The target is a probable two-component response regulator from bacteria.

Target sequence: MIRILLLDDHAVVRTGYRRLIDAEPGLQVVAEAATADEAYACVVGGGIDVAVVDLSLRGASGIEAIRRMLARDPGLRVLVLSMHDSPGYATQAMRAGALGYLTKNSEPDEMLDAIRAVAAGRRVLSAEIAQALAGAALDGEQLLTRLTPREFEVLRMAASGEPAACIADRMHLSQKTVLNHLSAIRQKLDADNDFKLLRLAARHGLVDLGAEAMC

Starting minibinder sequence: PSKREMARILAELIIMEDDGLTNEADKRIMAEYIRIFEEDYENYQEYKRLFLEFVEEIDRARQ

Modelled complex:
């Protein structure tokens, strides 16, 4: 029996995944969370083999949630489901310790197979993501790998149009610290102003101004 | 030009620069608009939001 935590802030989507997973022999959803803090509490409670994590959490970074859970339980296996097919997201999720990354456009059977593979400790990427990572290795994906996970989260929030004060609140940092991260990001990416930085973020699929509307 | 129009022009120019299509006059306009936006602290976040909206619109139209 593979015991699964679902982390997704969209209740209808989460209910759909629960039904698909619970119908499969050998898989069982044992916990659900709508927020990173709830997911962390579930991990502290124990009894979870695989966490299926949505990166697009309201109010928090899904990549930070992965890092927190794995720091608490290093034996936890993480599969990411994301609306983004960006190699930047996939790279940062895998660096945070995820074993699998699928887009939400993946078929249900592909998701179920990925859960089993991740539970066995194998790495899994959808064909779309694997192809994007191969292409990005030839282009500029190496540039984004220069960022720490913290810097990547700051960049993603800034690229969504969030002011430094809002980023600081959400990450529990001072505004000065956020501005220092942005300066370091600009230096690492050779972007000599904020607008070139935002353009790079958009080019690498980090910007999503219109996709959050499902609440 | 309005805040919205300056953000559109900047988005177009920065995308053109990525493609290697800017001349020296274009580069001077980019620098001037960035300077205006950075000096207008009260509206700086709005300029960034408008810029991103136009970048997404332009990229979508090129696809």
């Amino acid at each position: 029996m593979i015991r699964i935590l679902l982390l997704d802030d969209h209740a209808v989507v989460r209910t759909g995944y629960r039904r698909l997973i619970d119908a499969e022999p050998g898989l069982q959803v044992v916990a659900e969370a709508a927020t990173a803090d709830e997911a962390y509490a579930c991990v502290v409670g124990g009894g979870i083999d695989v966490a299926v994590v949505d990166l697009s959490l309201r109010g928090a970074s899904g990549i930070e949630a992965i890092r927190r859970m794995l720091a608490r339980d290093p034996g936890l296996r993480v599969l990411v489901l994301s609306m983004h097919d960006s190699p930047g997201y996939a790279t940062q999720a895998m660096r945070a310790g995820a074993l699998g990354y699928l887009t939400k456009n993946s078929e249900p059977d592909e998701m179920l197979d990925a859960i089993r593979a991740v539970a066995a400790g194998r790495r899994v990427l959808s064909a779309e993501i694997a192809q994007a990572l191969a292409g990005a290795a030839l282009d500029g994906e190496q540039l984004l790998t220069r960022l720490t996970p913290r810097e990547f989260e700051v960049l993603r929030m800034a690229a969504s149009g969030e002011p430094a004060a809002c980023i600081a609140d959400r990450m529990h940092l001072s505004q000065k610290t956020v501005l220092n991260h942005l300066s370091a990001i600009r230096q690492k990416l050779d972007a000599d102003n904020d607008f070139k930085l935002l353009r790079l973020a958009a080019r690498h699929g980090l910007v999503d101004l219109g996709a959050e509307a499902m609440c | 030009p309005s805040k919205r129009e300056m953000a559109r022009i900047l988005a177009e120019l920065i995308i053109m620069e990525d493609d290697g299509l800017t001349n020296e006059a274009d580069k001077r306009i980019m620098a001037e608009y960035i300077r205006i936006f950075e000096e207008d602290y009260e509206n700086y976040q709005e300029y960034k939001r408008l810029f991103l909206e136009f970048v997404e619109e332009i990229d979508r139209a090129r696809q």

Every structure and every effect on binding described here is computed rather than measured.

Design 1 applies I15N/R49Y/E53W/E56R to the starting binder, which is the template until a variant outranks it. The binder's I15, E53 and E56 touch target R199, L209 and V207 respectively, while R49 has no steady partner. Do these changes compromise binding?

Result: Yes, predicted binding is severely compromised. The variant cannot be placed reliably on the target, so its contacts cannot show which change is responsible.

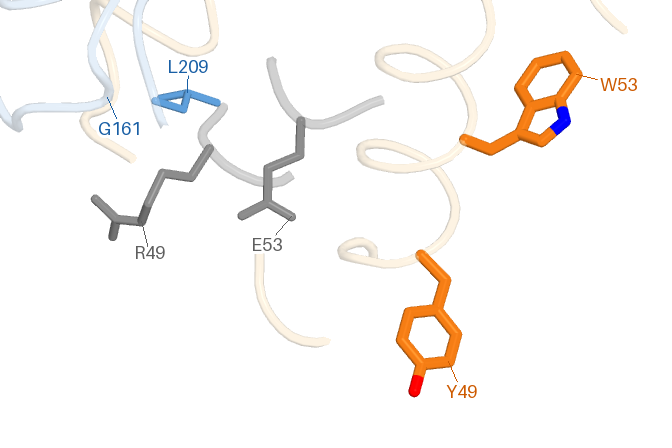
R49Y/E53W is laid onto the template's pose near target G161 and L209, with old side chains gray, new ones orange and target residues blue. Only one of the repeated predictions is pictured each time, with dashes for its possible hydrogen bonds; the text counts only contacts that most of the models share.

Design 2 changes I34, on the binder's second helix, which rests against target N193 and F195. After I34W, does the binder bind more or less avidly?

Result: Less avidly, the prediction suggests. Tryptophan touches the same residues, but its bulky rings probably fit less well. The template keeps I34.

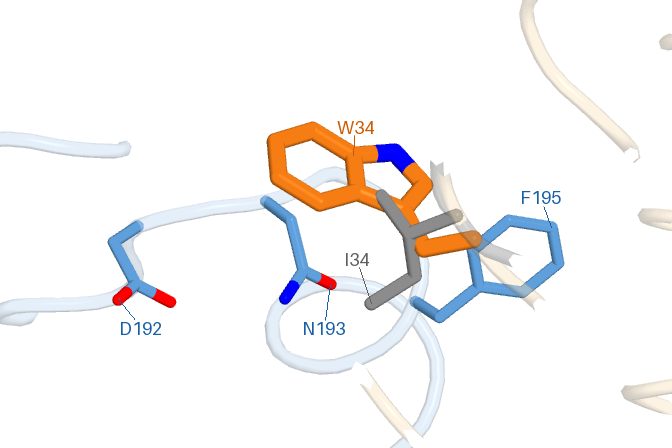
I34W is shown beside target D192, N193 and F195.

Design 3 alters the binder's F37, which touches target F195, and two third-helix residues: Q45, against target P163, and F51, against F195 and L198. Is F37D/Q45Y/F51I affinity-enhancing, affinity-reducing or affinity-neutral?

Result: Strongly affinity-reducing, as modelled, with no dependable bound structure. Placing a charge beside target F195 while shrinking binder F51 could disrupt hydrophobic packing, though the effects cannot be separated.

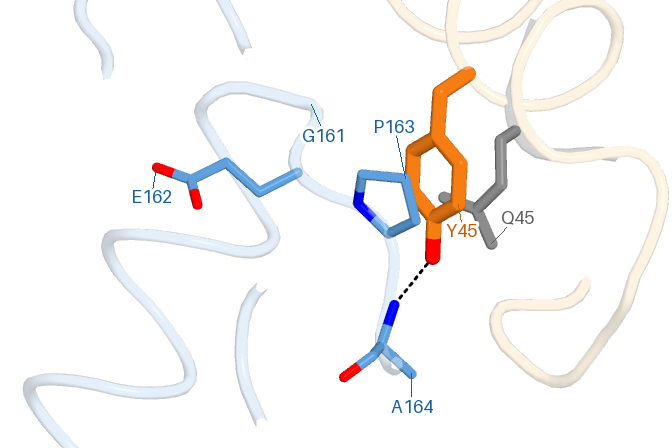
Q45Y is shown with target G161, E162, P163 and A164.

Design 4 again changes binder Q45 and F51, which cover target P163, F195 and L198, along with third-helix R62, which lies near the like charge of target R199. How would you describe the impact of Q45Y/F51V/R62D on binding?

Result: Very negative, by prediction, and no clear binding arrangement emerges. Any relief of charge repulsion is apparently outweighed. Designs 3 and 4 share Q45Y and the loss of the F51 ring, so either could be at fault.

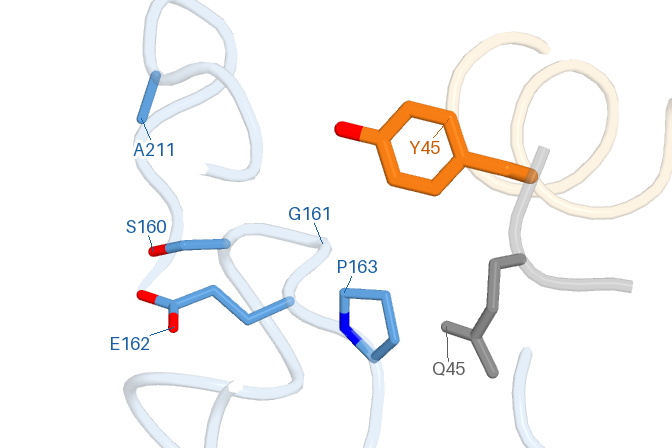
Q45Y appears near target S160, G161, E162 and P163.

Design 5 changes only F37, the binder's second-helix ring that meets target F195. Is F37L predicted to strengthen or weaken binding?

Result: Predicted to strengthen it, so F37L enters the template. Leucine still touches F195, and this smaller hydrophobic side chain may settle more easily against the target's ring.

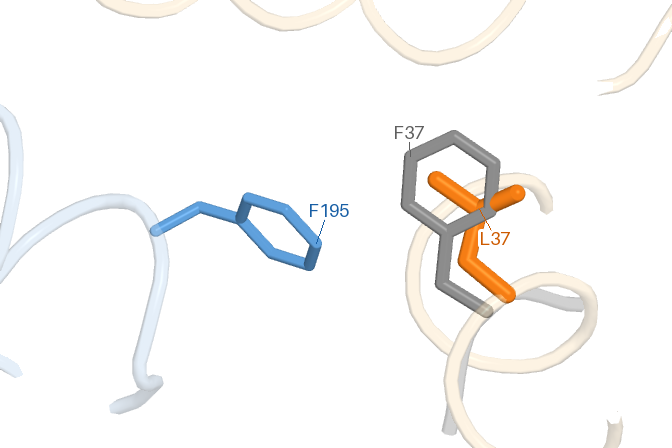
F37L is shown against target F195.

Design 6 returns to binder I34, next to target N193 and F195. Does I34V compromise binding?

Result: No, predicted binding is about the same. Valine keeps both partners, and binder Y44 gains packing against target D194. Isoleucine's extra carbon seems dispensable, but the template stays as it is.

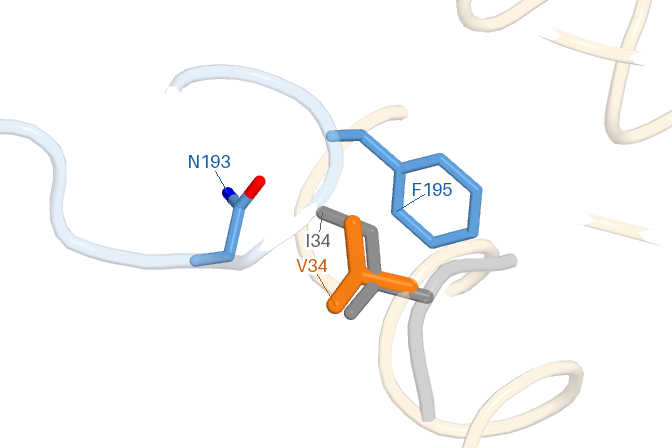
I34V is shown with target N193 and F195.

Design 7 changes I14, on the binder's first helix, which lies against target F195, K196 and R199. After I14L, does the binder bind more or less avidly?

Result: More avidly, according to the prediction, and I14L joins F37L in the template. Leucine keeps the same neighbours; elsewhere, binder Y44 gains packing against target D194, while binder E17 loses its salt bridge to K196. The two side chains are isomers, so the benefit probably comes from shape or from leucine's greater preference for helices.

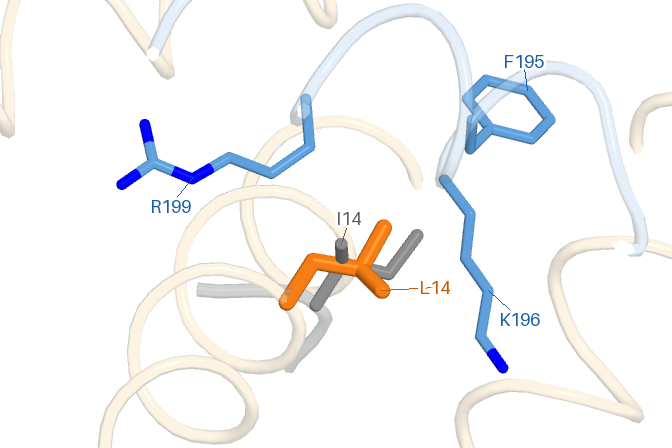
I14L is shown among target F195, K196 and R199.

Design 8 replaces the binder's third-helix E56, which leans on V207 in a target loop. How would you categorise the effect of E56V on affinity?

Result: Affinity-neutral, as computed, and not carried forward. Valine only grazes target V207 and L209, perhaps too lightly for its hydrophobicity to help.

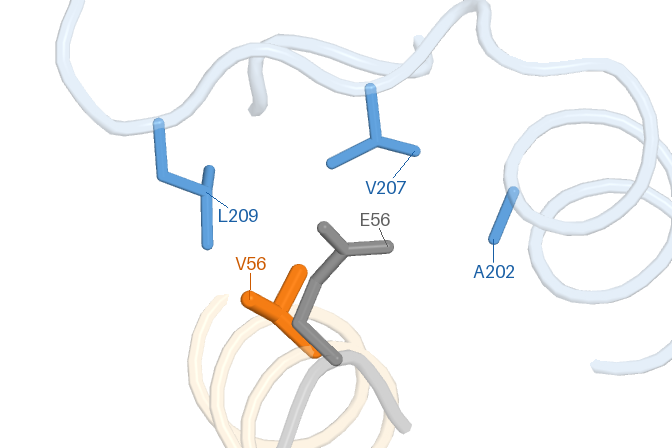
E56V appears near target A202, V207 and L209.

Design 9 changes binder I34, against target N193 and F195; binder E56, against V207; and third-helix E46, which has no lasting contact. What impact would you expect from I34V/E46Y/E56V?

Result: Negligible, the prediction suggests, and the template is unchanged. V34 retains its partners, Y46 finds no steady one and V56 brushes target V207 and L209. This agrees with the neutral outcomes of each valine alone.

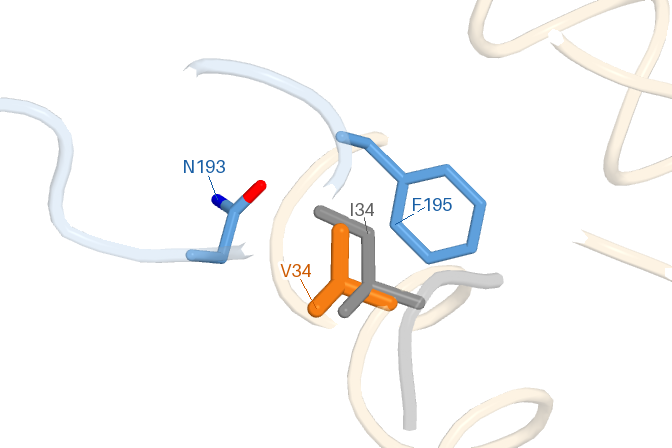
I34V is drawn beside target N193 and F195.

Design 10 changes the binder's first-helix L10, another neighbour of target F195. Is L10F predicted to strengthen or weaken binding?

Result: Predicted to weaken it greatly. No trustworthy complex is available to inspect, but a plausible inference is that this spot beside F195 has no room for a ring.

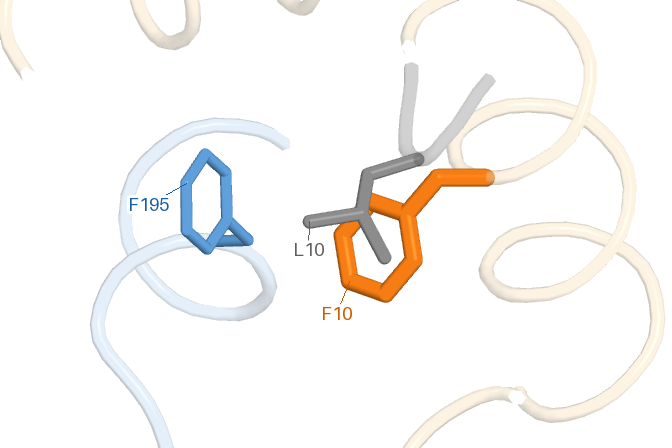
L10F is shown with target F195.

Design 11 replaces three binder leucines. L10 touches target F195; L14 touches F195, K196 and R199; and third-helix L52 touches A159, L198, V207 and L209. Does L10V/L14H/L52N compromise binding?

Result: Yes, modelled binding is badly compromised, and the binder's placement becomes uncertain. Shortening one leucine and making two others polar probably erodes the hydrophobic interface, though no single change can be blamed.

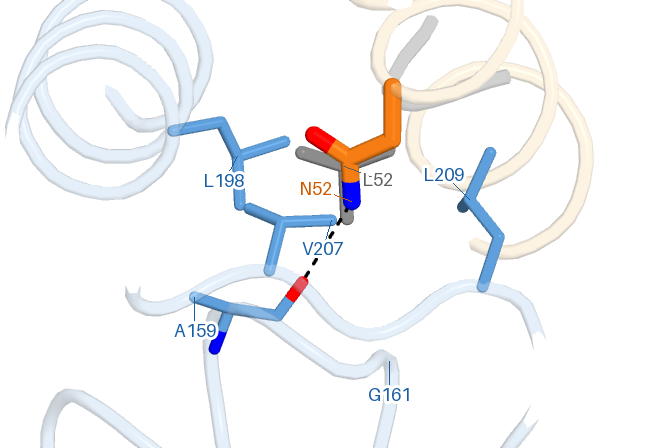
L52N is shown among target A159, L198, V207 and L209.

Design 12 alters binder I34 and L37, both against target F195, with I34 also touching N193. It also changes binder Q45, on target P163, and E56, on V207. After I34V/L37F/Q45D/E56V, is binding more or less avid?

Result: More avid, as predicted, and all four changes enter the template. V34, F37 and D45 keep their positions' partners, while V56 rests against target V207 and L209. The gain comes despite reversing the earlier favorable F37L. Q45D is the only change not seen before, but it is never tested alone, and the contacts do not settle the cause.

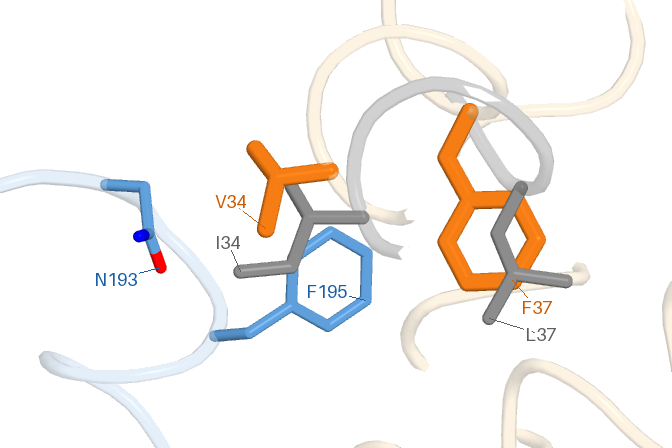
I34V/L37F is shown beside target N193 and F195.

Design 13 changes binder F37, against target F195, and two third-helix residues. Y41 has no steady contact, while K48 lies along target D194, F195 and L198 and forms a salt bridge with D194. Is F37L/Y41F/K48I affinity-enhancing, affinity-reducing or affinity-neutral?

Result: Affinity-enhancing, as computed, so this becomes the template. L37 touches target F195, I48 touches F195 and L198, and F41 still has no steady partner. The salt bridge is gone, as is binder Y44's packing against D194. Isoleucine may suit this hydrophobic patch better than lysine, and F37L helps on its own in design 5, but their shares here are unknown.

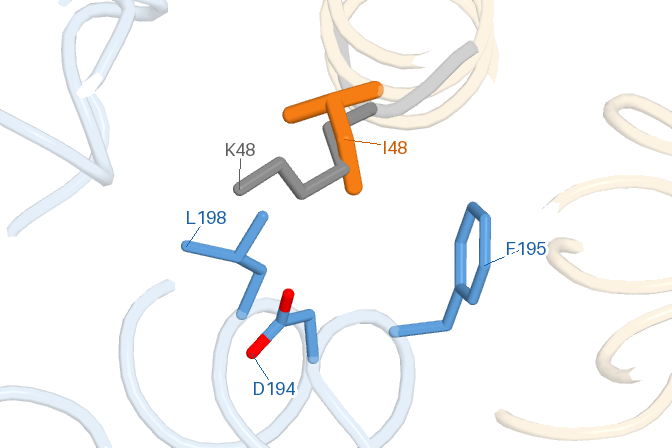
K48I is shown with target D194, F195 and L198.

Design 14 changes binder V34, which sits against target N193 and F195. How would you describe the impact of V34Y on binding?

Result: Negative, by prediction, so V34 stays. Tyrosine reaches the same residues, and binder Y44 regains packing against target D194. As with tryptophan, a large aromatic seems to fit poorly where valine and isoleucine are interchangeable.

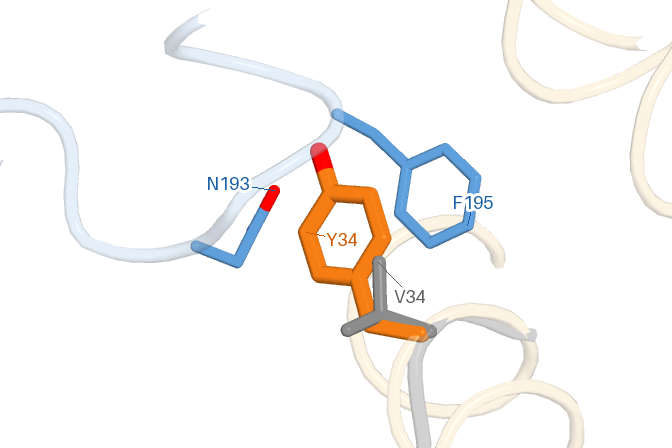
V34Y appears beside target N193 and F195.

Design 15 replaces three acidic binder residues. First-helix D18 forms salt bridges with target R199 and R203, D45 touches P163, and E53 touches L209. Is D18W/D45W/E53H predicted to strengthen or weaken binding?

Result: Predicted to weaken it greatly, so the template stands. W18 lies against target L200 and R203, W45 meets P163 and A164, and H53 hardly reaches L209. The D18 salt bridges vanish, along with a hydrogen bond from binder R49 to the backbone of target S160. The new packing probably cannot repay these polar losses, although the changes are not tested separately.

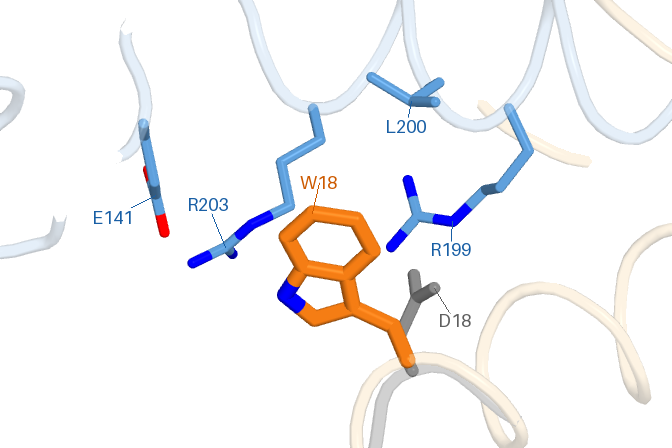
D18W is shown with target E141, R199, L200 and R203.

The best overall is design 13, which is predicted to bind far better than the start and differs from it by I14L/I34V/F37L/Y41F/Q45D/K48I/E56V.

Its sequence: PSKREMARILAELLIMEDDGLTNEADKRIMAEYVRILEEDFENYDEYIRLFLEFVVEIDRARQ

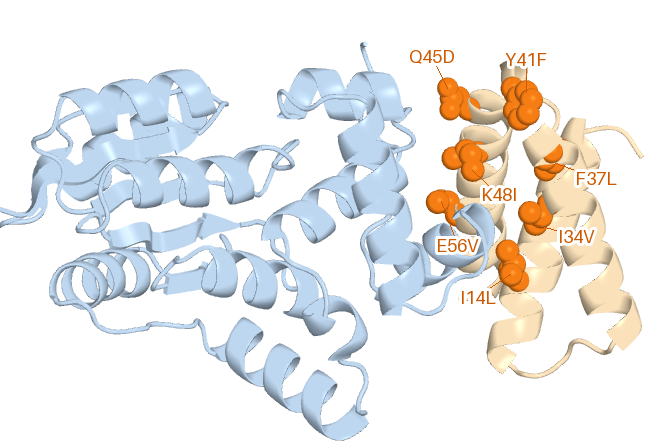
The whole final complex is shown with the target pale blue, the binder pale orange and side chains that differ from the start as orange spheres.

The predictions favor a binder that surrounds target F195 and L198 with closely fitting hydrophobic side chains. On the binder, that means leucine at 10, 14 and 37, and valine or isoleucine at 34. The best design completes this surface with I48, F51 and L52, the last extending to target V207 and L209, although evidence for these three comes only from combined changes. Position 56 accepts glutamate or valine.

Around that core, the favored design keeps polar links: binder D18 pairs with target R199 and R203, and binder D59 with R199, while binder Y44 and R49 hydrogen-bond to target D194 and the S160 backbone respectively.

The predictions disfavor phenylalanine at binder position 10 and large aromatics at 34. Less certainly, they argue against polar or charged replacements in the hydrophobic core, smaller residues at 51, aromatics at 45 and giving up the acid at 18.